The binder covers a mostly helical surface of a DUF4376 domain-containing protein, where nonpolar and charged side chains lie beside a loop near the N-terminus.

Target sequence: MATINWNDSLQHAKELKELELNVKCNEAILGRFKATVDGVEYYFSNDGEAQDNFKLIDKAFDRGWTTEEKWTAYDEFGNVVRVILTKEKFDPVFYQHMLHIQSNISKFRDVLMPKVKAATTIQEINEIVW

Starting minibinder, 72 residues: SAADYKRRLDRFVERVGRRAGFSDEQIRELKRKASAQVDFERASDSQLQAVKLFILQQARRSGSFEEFAAAL

Here is the predicted structure of the unmutated complex.
Amino acid sequence: MATINWNDSLQHAKELKELELNVKCNEAILGRFKATVDGVEYYFSNDGEAQDNFKLIDKAFDRGWTTEEKWTAYDEFGNVVRVILTKEKFDPVFYQHMLHIQSNISKFRDVLMPKVKAATTIQEINEIVW
Amino acid sequence: SAADYKRRLDRFVERVGRRAGFSDEQIRELKRKASAQVDFERASDSQLQAVKLFILQQARRSGSFEEFAAAL
Repeated sequence: MATINWNDSLQHAKELKELELNVKCNEAILGRFKATVDGVEYYFSNDGEAQDNFKLIDKAFDRGWTTEEKWTAYDEFGNVVRVILTKEKFDPVFYQHMLHIQSNISKFRDVLMPKVKAATTIQEINEIVW
Repeated sequence: SAADYKRRLDRFVERVGRRAGFSDEQIRELKRKASAQVDFERASDSQLQAVKLFILQQARRSGSFEEFAAAL
């Protein structure tokens, strides 16, 4: 039968760790992020549909197709709140959306992957966690 | 979409199987077993990531293709 050798070599341990960290990064990106609207902190979804909607509505504001959009958010207790976003209020939320994605990608690419690449033992690889 | 989720899961299983050195036949079996774990019509992005992590956990714990396939 086929031999699994990823537990038997440093290079395979690195490859599996890379896959694990990438999945963890994507899981984190899909999580909610915080943004402030009218002085109140809310949580916003960032699943695939939400990410697409952010891009669409950003374009719609830029083109003048809309002046306000109702948006589903969550308070600190997880309750659904519908917030009204004009462009002025949307732009800071969209900025936090971007930072949420970028900070997770940077954690993966700039913090954790260098540790994986520098590791010289399987034990060091096993200690690298999201 | 359901088709998109299935395609993404199949691609992920392909990467795991190739890195493990499995044959094309073995990878097809893993895809079939992984797909059986997911109701793609009701799937979400978060559920897909959770399934991927489960697959990686079983791959790490397995010493052979047979053990890995049985765990899926």

All structures and binding effects here are computed estimates, still to be confirmed by experiment. Mutations are always in the binder, and each candidate is built on and compared with the best design so far.

## Candidate 1

Problem: Ala20 in helix 1 rests on target Trp6, while Ser46 in helix 3 has no steady partner. Would Ala20 to Trp with Ser46 to Gln bind better or worse?

Solution: Neither; predicted binding is about the same. Trp20 reaches target Trp6, His12 and Leu16, and Gln46 grazes Leu30. Binder Val16 and Ala59 lose Trp6, however, perhaps cancelling the gain. The starting design stays.

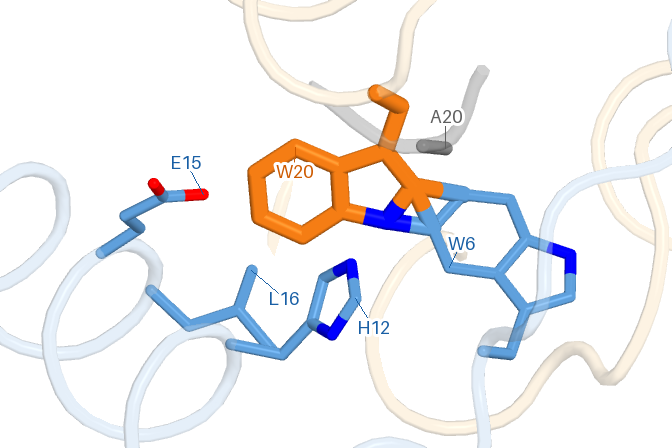
Ala20 to Trp near Trp6, His12 and Leu16, with the old side chain gray, the new one orange and target residues blue. Here and below, any dashes link polar atoms that lie close in one sampled model; the text follows the consensus of the predictions, so the two can differ.

## Candidate 2

Problem: Arg19 hydrogen-bonds to the backbone of target Glu15 and touches Leu19, Asp45 meets target Leu30, and Ser46 is free. Do Arg19 to Asn, Asp45 to Glu and Ser46 to Thr compromise binding?

Solution: No, they strengthen predicted binding, and all three are kept. Asn19 lies against target His12 and Glu15, Glu45 retains Leu30, and Thr46 brushes it. Binder Phe12 gains target Leu19, so the shorter Asn may let helix 1 settle closer, though no mutation is tested alone.

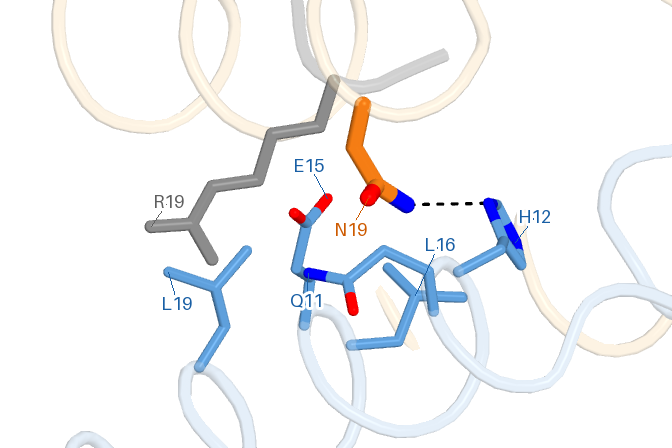
Arg19 to Asn beside target His12, Glu15 and Leu19.

## Candidate 3

Problem: Gln49 now contacts target Asn26, while Ser62 and Glu66 skim target Trp6 and Ala2, respectively. With Gln49 to His, Ser62 to Thr and Glu66 to Asp, would the binder hold more firmly?

Solution: No, far less firmly in the prediction, which yields no reliable pose. A rigid His may fit poorly where Gln could flex, but any of the three could be responsible.

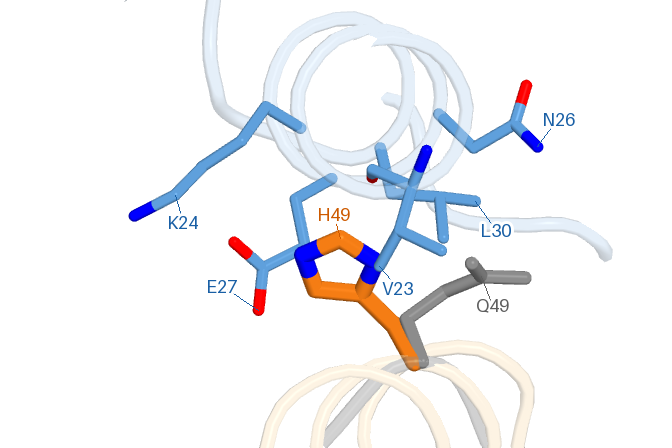
Gln49 to His, overlaid on the earlier pose, near target Asn26, Glu27 and Leu30.

## Candidate 4

Problem: Ala59 in helix 3 touches target Trp6 and hydrogen-bonds to it through the backbone. Could Ala59 to Phe tighten the hold?

Solution: Yes, a tighter hold is predicted, and Phe59 is kept. It preserves both interactions and adds target Leu16. The ring probably fills nonpolar space, outweighing the contacts lost between binder Asn19 and target His12, and between binder Leu56 and target Leu19.

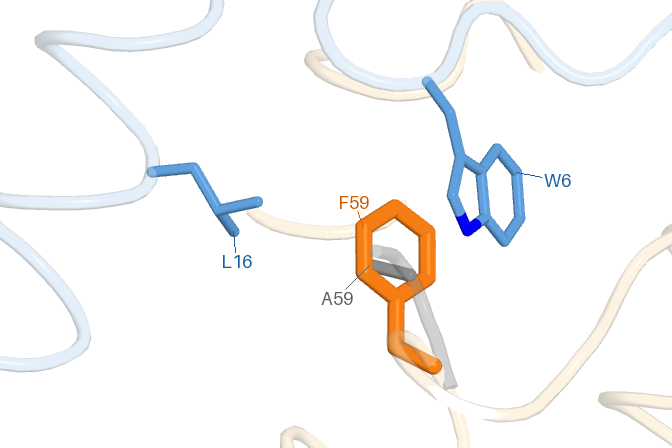
Ala59 to Phe with target Trp6 and Leu16.

## Candidate 5

Problem: Ala20 lightly touches target residues Thr3 through Trp6, and Phe59 sits against Trp6 and Leu16. Would Ala20 to Asn with Phe59 to Leu bind better or worse?

Solution: Far worse by prediction, with no dependable placement. Leu may fit the site less well than a flat ring, or polar Asn may disturb the packing near Trp6.

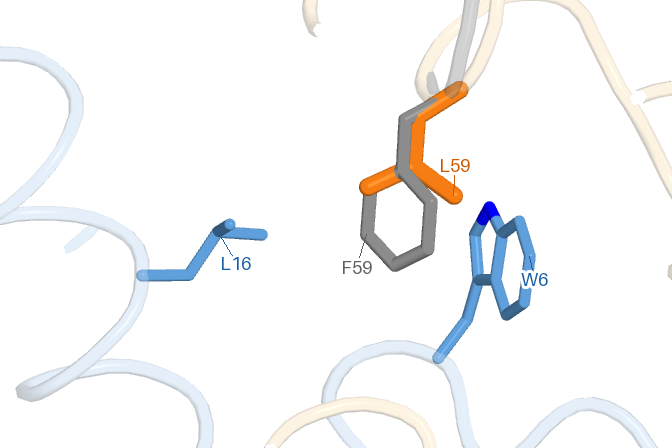
Phe59 to Leu, overlaid on the earlier pose, with target Trp6 and Leu16.

## Candidate 6

Problem: Val16 grazes target Leu19, Leu56 rests on Glu20, and Phe59 contacts Trp6 and Leu16. Do Val16 to Ile, Leu56 to Met and Phe59 to Tyr compromise binding?

Solution: Yes, predicted binding weakens. Ile16 still only grazes Leu19, while Met56 spreads over target Leu16, Leu19 and Glu20. Tyr59 keeps Leu16 and hydrogen-bonds to Asn5 but leaves Trp6, and binder Phe22 loses target Ile4. The combination may unseat the binder from the target's loop.

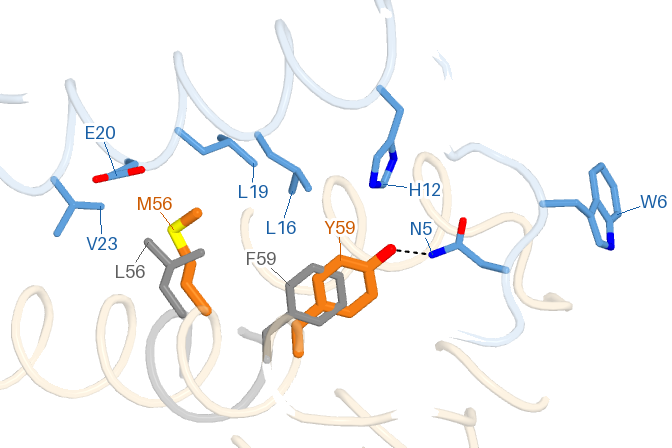
Phe59 to Tyr and Leu56 to Met among target Asn5, Trp6, Leu16, Leu19 and Glu20.

## Candidate 7

Problem: Leu56, in helix 3, lies against target Glu20. With Leu56 to Lys, would the binder hold more firmly?

Solution: No, the modelled hold is far weaker, and no trustworthy pose emerges. Although Glu20 offers an opposite charge, target Leu16, Leu19 and Val23 make the surroundings nonpolar, and burying Lys there is probably costly.

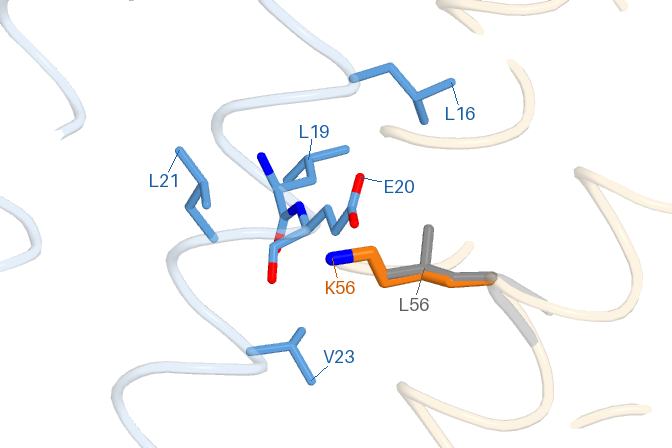
Leu56 to Lys, overlaid on the earlier pose, near target Leu19, Glu20 and Val23.

## Candidate 8

Problem: Leu53 skims target Val23, Lys24 and Glu27, while Phe59 contacts Trp6 and Leu16. Could Leu53 to Lys with Phe59 to Tyr tighten the hold?

Solution: Yes, the computed hold is tighter, and both are kept. Lys53 forms a salt bridge with Glu27, despite the like charge of Lys24 nearby. Tyr59 this time touches both Trp6 and Leu16. Binder Leu56 regains target Leu19, and binder Arg60 gains Leu16. The salt bridge plausibly helps, but the two mutations share the credit.

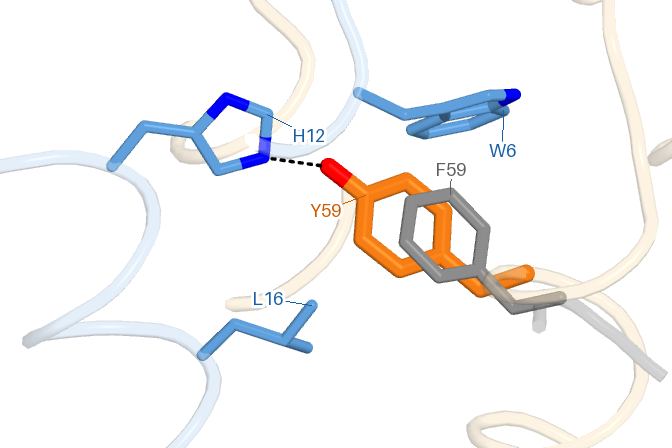
Phe59 to Tyr with target Trp6, His12 and Leu16.

## Candidate 9

Problem: Loop residue Phe22 contacts target Ile4, Leu56 covers Leu19, Glu20 and Val23, and Gly63 skims Thr3, Ile4 and Trp6. Would Phe22 to Val, Leu56 to Val and Gly63 to Leu bind better or worse?

Solution: Far worse, as modelled. Val22 has no steady contact, Val56 keeps only Glu20, and Leu63 just brushes Thr3. The valines seem too short, and new contacts from binder Gln49 to Leu30 and Phe68 to Trp6 do not compensate.

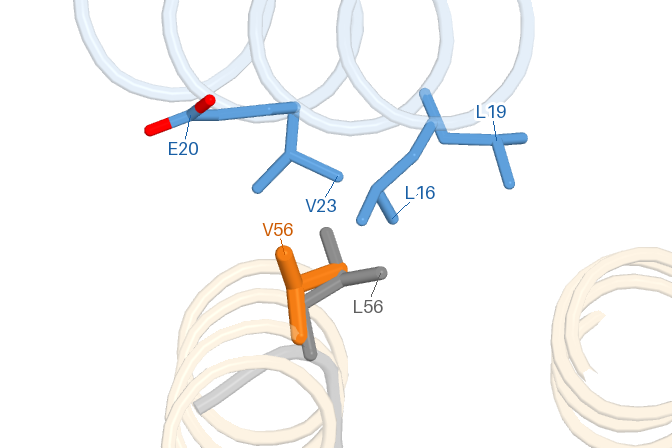
Leu56 to Val near target Leu19, Glu20 and Val23.

## Candidate 10

Problem: Lys53 pairs with target Glu27, close to Lys24. Does Lys53 to Asn compromise binding?

Solution: Yes, predicted binding is weaker. Asn53 makes only glancing contact with Val23 and Glu27. Short and neutral, it apparently gives up the salt bridge and packing with nothing to replace them.

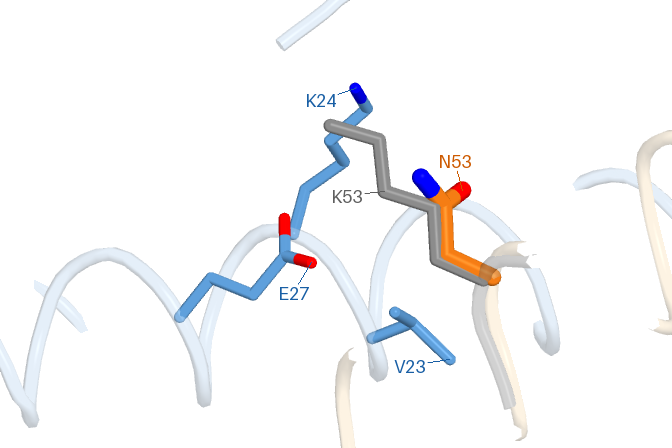
Lys53 to Asn facing target Val23, Lys24 and Glu27.

## Candidate 11

Problem: Loop residue Ser64 brushes target Ile4 and Trp6. With Ser64 to Gly, would the binder hold more firmly?

Solution: No, the predicted hold is about as firm as before, so Ser64 stays. Gly64 has no steady contact, suggesting that this side chain contributes little.

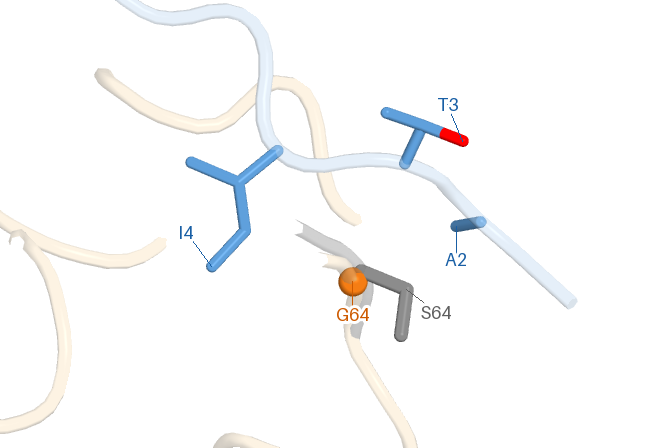
Ser64 to Gly near target Ala2, Thr3 and Ile4.

## Candidate 12

Problem: Asn19 touches target His12 and hydrogen-bonds to its backbone, Thr46 skims Leu30 and Asp47, and Leu56 covers Leu19, Glu20 and Val23. Could Asn19 to Arg, Thr46 to Ser and Leu56 to Gln tighten the hold?

Solution: No, a far looser hold is predicted, without a credible pose. Two mutations restore starting residues, but polar Gln56 is a likely suspect, given the result with Lys there.

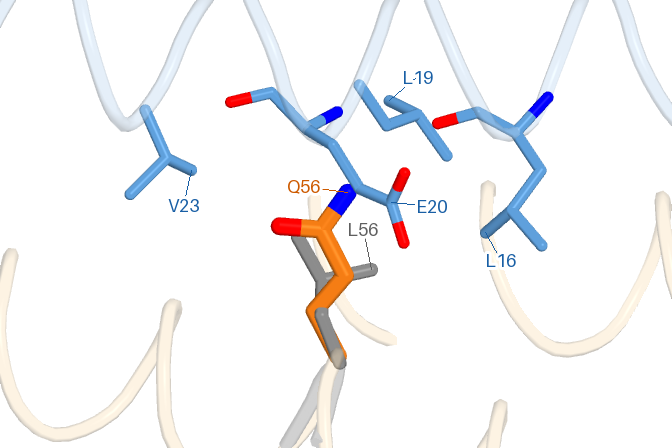
Leu56 to Gln, overlaid on the earlier pose, near target Leu19, Glu20 and Val23.

## Candidate 13

Problem: Ser62, in a loop, lightly touches target Trp6. Would Ser62 to Trp bind better or worse?

Solution: Far worse in the model, which cannot place the binder reliably. So slight a contact does not explain the loss; bulk may crowd Trp6 or distort the binder's loop.

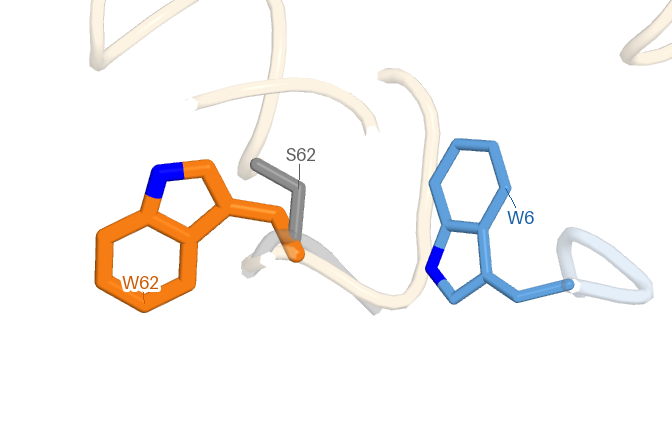
Ser62 to Trp, overlaid on the earlier pose, beside target Trp6.

## Candidate 14

Problem: Phe12 contacts target Leu19 and Val23, Phe22 meets Ile4, and Tyr59 meets Trp6 and Leu16. Do Phe12 to Tyr, Phe22 to Tyr and Tyr59 to Ser compromise binding?

Solution: Yes, predicted binding falls sharply, leaving no convincing pose. Losing the ring at 59 and adding hydroxyls at two nonpolar contacts could each contribute.

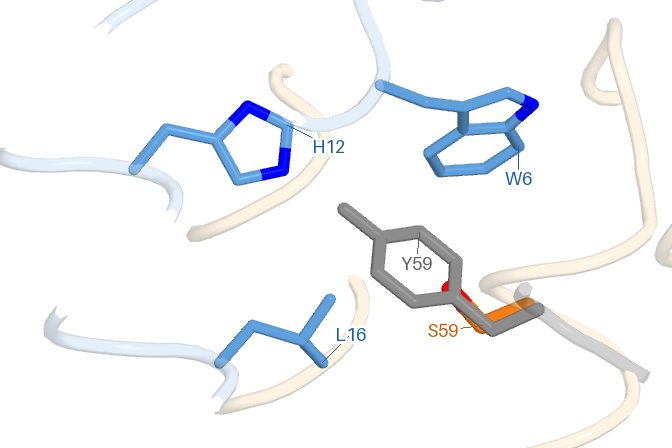
Tyr59 to Ser, overlaid on the earlier pose, near target Trp6 and Leu16.

## Candidate 15

Problem: Lys53 makes its salt bridge with target Glu27. With Lys53 to Trp, would the binder hold more firmly?

Solution: No, about as firmly by prediction, so Lys53 stays. Trp53 lies across target Glu20, Val23 and Lys24, and this broad packing appears to make up for the lost charge pair.

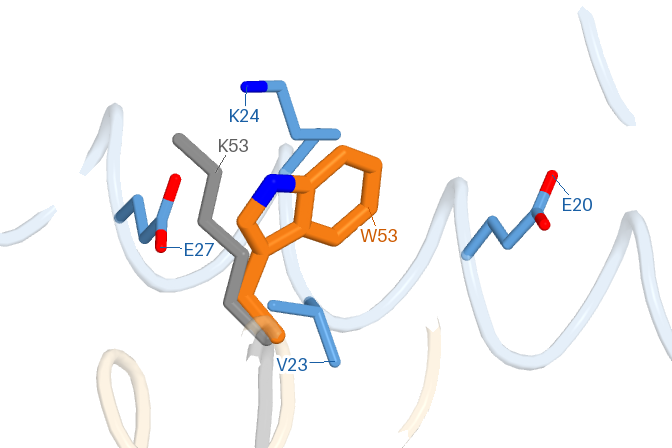
Lys53 to Trp with target Glu20, Val23, Lys24 and Glu27.

## Candidate 16

Problem: Gln49 contacts target Asn26, Lys53 pairs with Glu27, and Phe65 in helix 4 grazes Ile4. Could Gln49 to Thr, Lys53 to Tyr and Phe65 to Val tighten the hold?

Solution: No, the computed hold is far looser. Thr49 touches Asn26 and Glu27, Tyr53 lies on Val23 and Lys24 and hydrogen-bonds to the latter, and Val65 still grazes Ile4. The salt bridge is gone, but Trp53 tolerates that, so the contacts leave the drop unexplained.

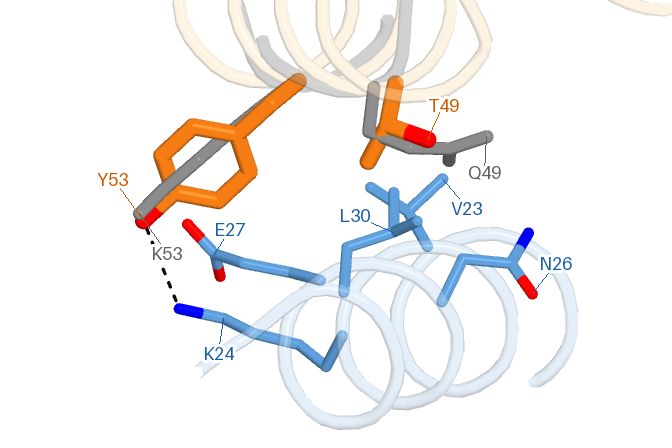
Gln49 to Thr and Lys53 to Tyr near target Val23, Lys24, Asn26 and Glu27.

## Candidate 17

Problem: Phe12 covers target Leu19 and Val23, Glu45 meets Leu30, and Gln49 meets Asn26. Would Phe12 to Asn, Glu45 to Ile and Gln49 to Asn bind better or worse?

Solution: Far worse, the prediction says, and the pose is uncertain. Replacing Phe12 with a small polar residue probably strips nonpolar packing, though the other mutations may also matter.

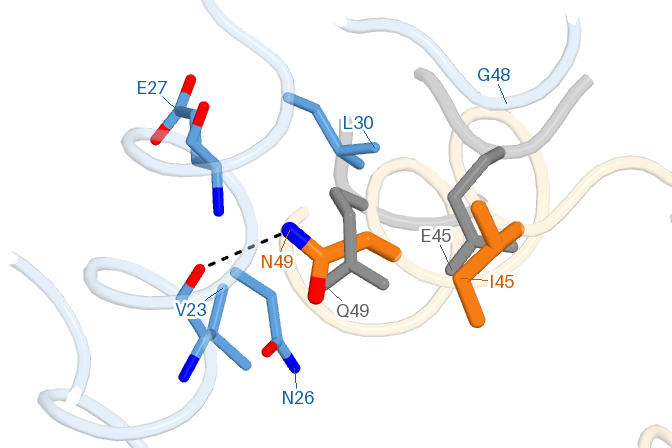
Gln49 to Asn and Glu45 to Ile, overlaid on the earlier pose, near target Asn26, Glu27 and Leu30.

## Candidate 18

Problem: Arg15 in helix 1 forms a salt bridge with target Glu18 and lies against Leu19. Does Arg15 to Leu compromise binding?

Solution: Yes, predicted binding is far weaker, with no reliable pose. Leu could supply nonpolar contact but cannot pair with Glu18, so the charge likely matters.

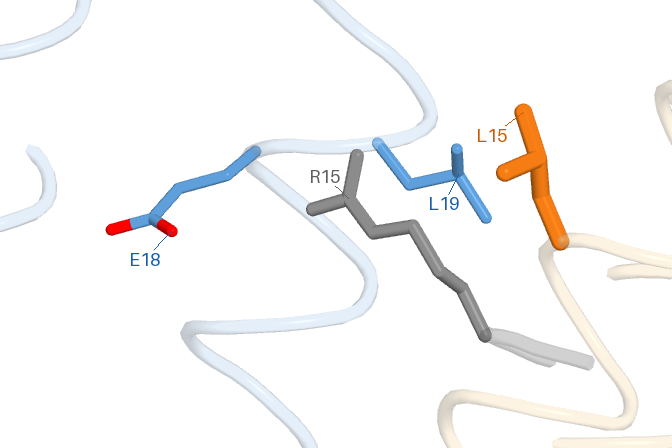
Arg15 to Leu, overlaid on the earlier pose, beside target Glu18 and Leu19.

## The final design

Candidate 8 is the best overall, with a confidently modelled interface and far better predicted binding than the start. It carries Arg19 to Asn, Asp45 to Glu, Ser46 to Thr, Leu53 to Lys and Ala59 to Tyr.

Final sequence: SAADYKRRLDRFVERVGRNAGFSDEQIRELKRKASAQVDFERASETQLQAVKKFILQQYRRSGSFEEFAAAL

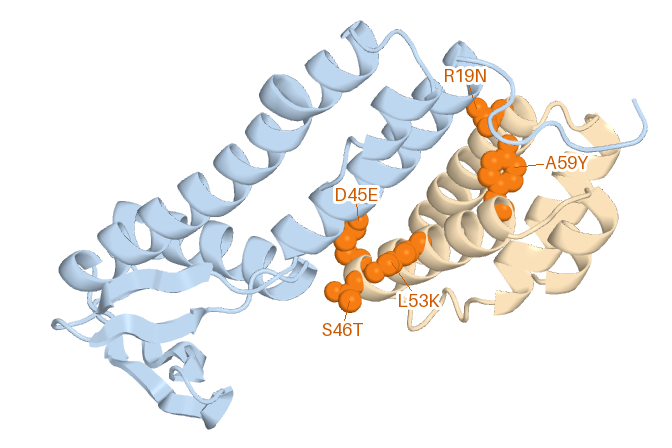
The final complex, with the target pale blue, the binder pale orange and the side chains that differ from the start as orange spheres.

The predictions favor nonpolar packing flanked by charge pairs. Binder position 59 suits an aromatic ring against target Trp6 and Leu16, and position 56 suits Leu over Leu19 and Val23. Phe12 covers that same pair and Phe22 covers target Ile4, though neither is mutated alone.

Around this patch, binder Arg15 pairs with target Glu18, Arg60 with Glu20, and Lys53 with Glu27, although Trp53 does about as well through packing. Binder Asn19, Glu45, Gln49 and Lys52 add contacts with target His12, Leu30, Asn26 and Val23, respectively.

The predictions disfavor charge at 56, a short neutral residue at 53, bulk at 62 and loss of the positive charge at 15. Less certainly, because other mutations accompany them, they also argue against replacing Gln49, shrinking Leu56 or removing the rings at 12, 22 and 59.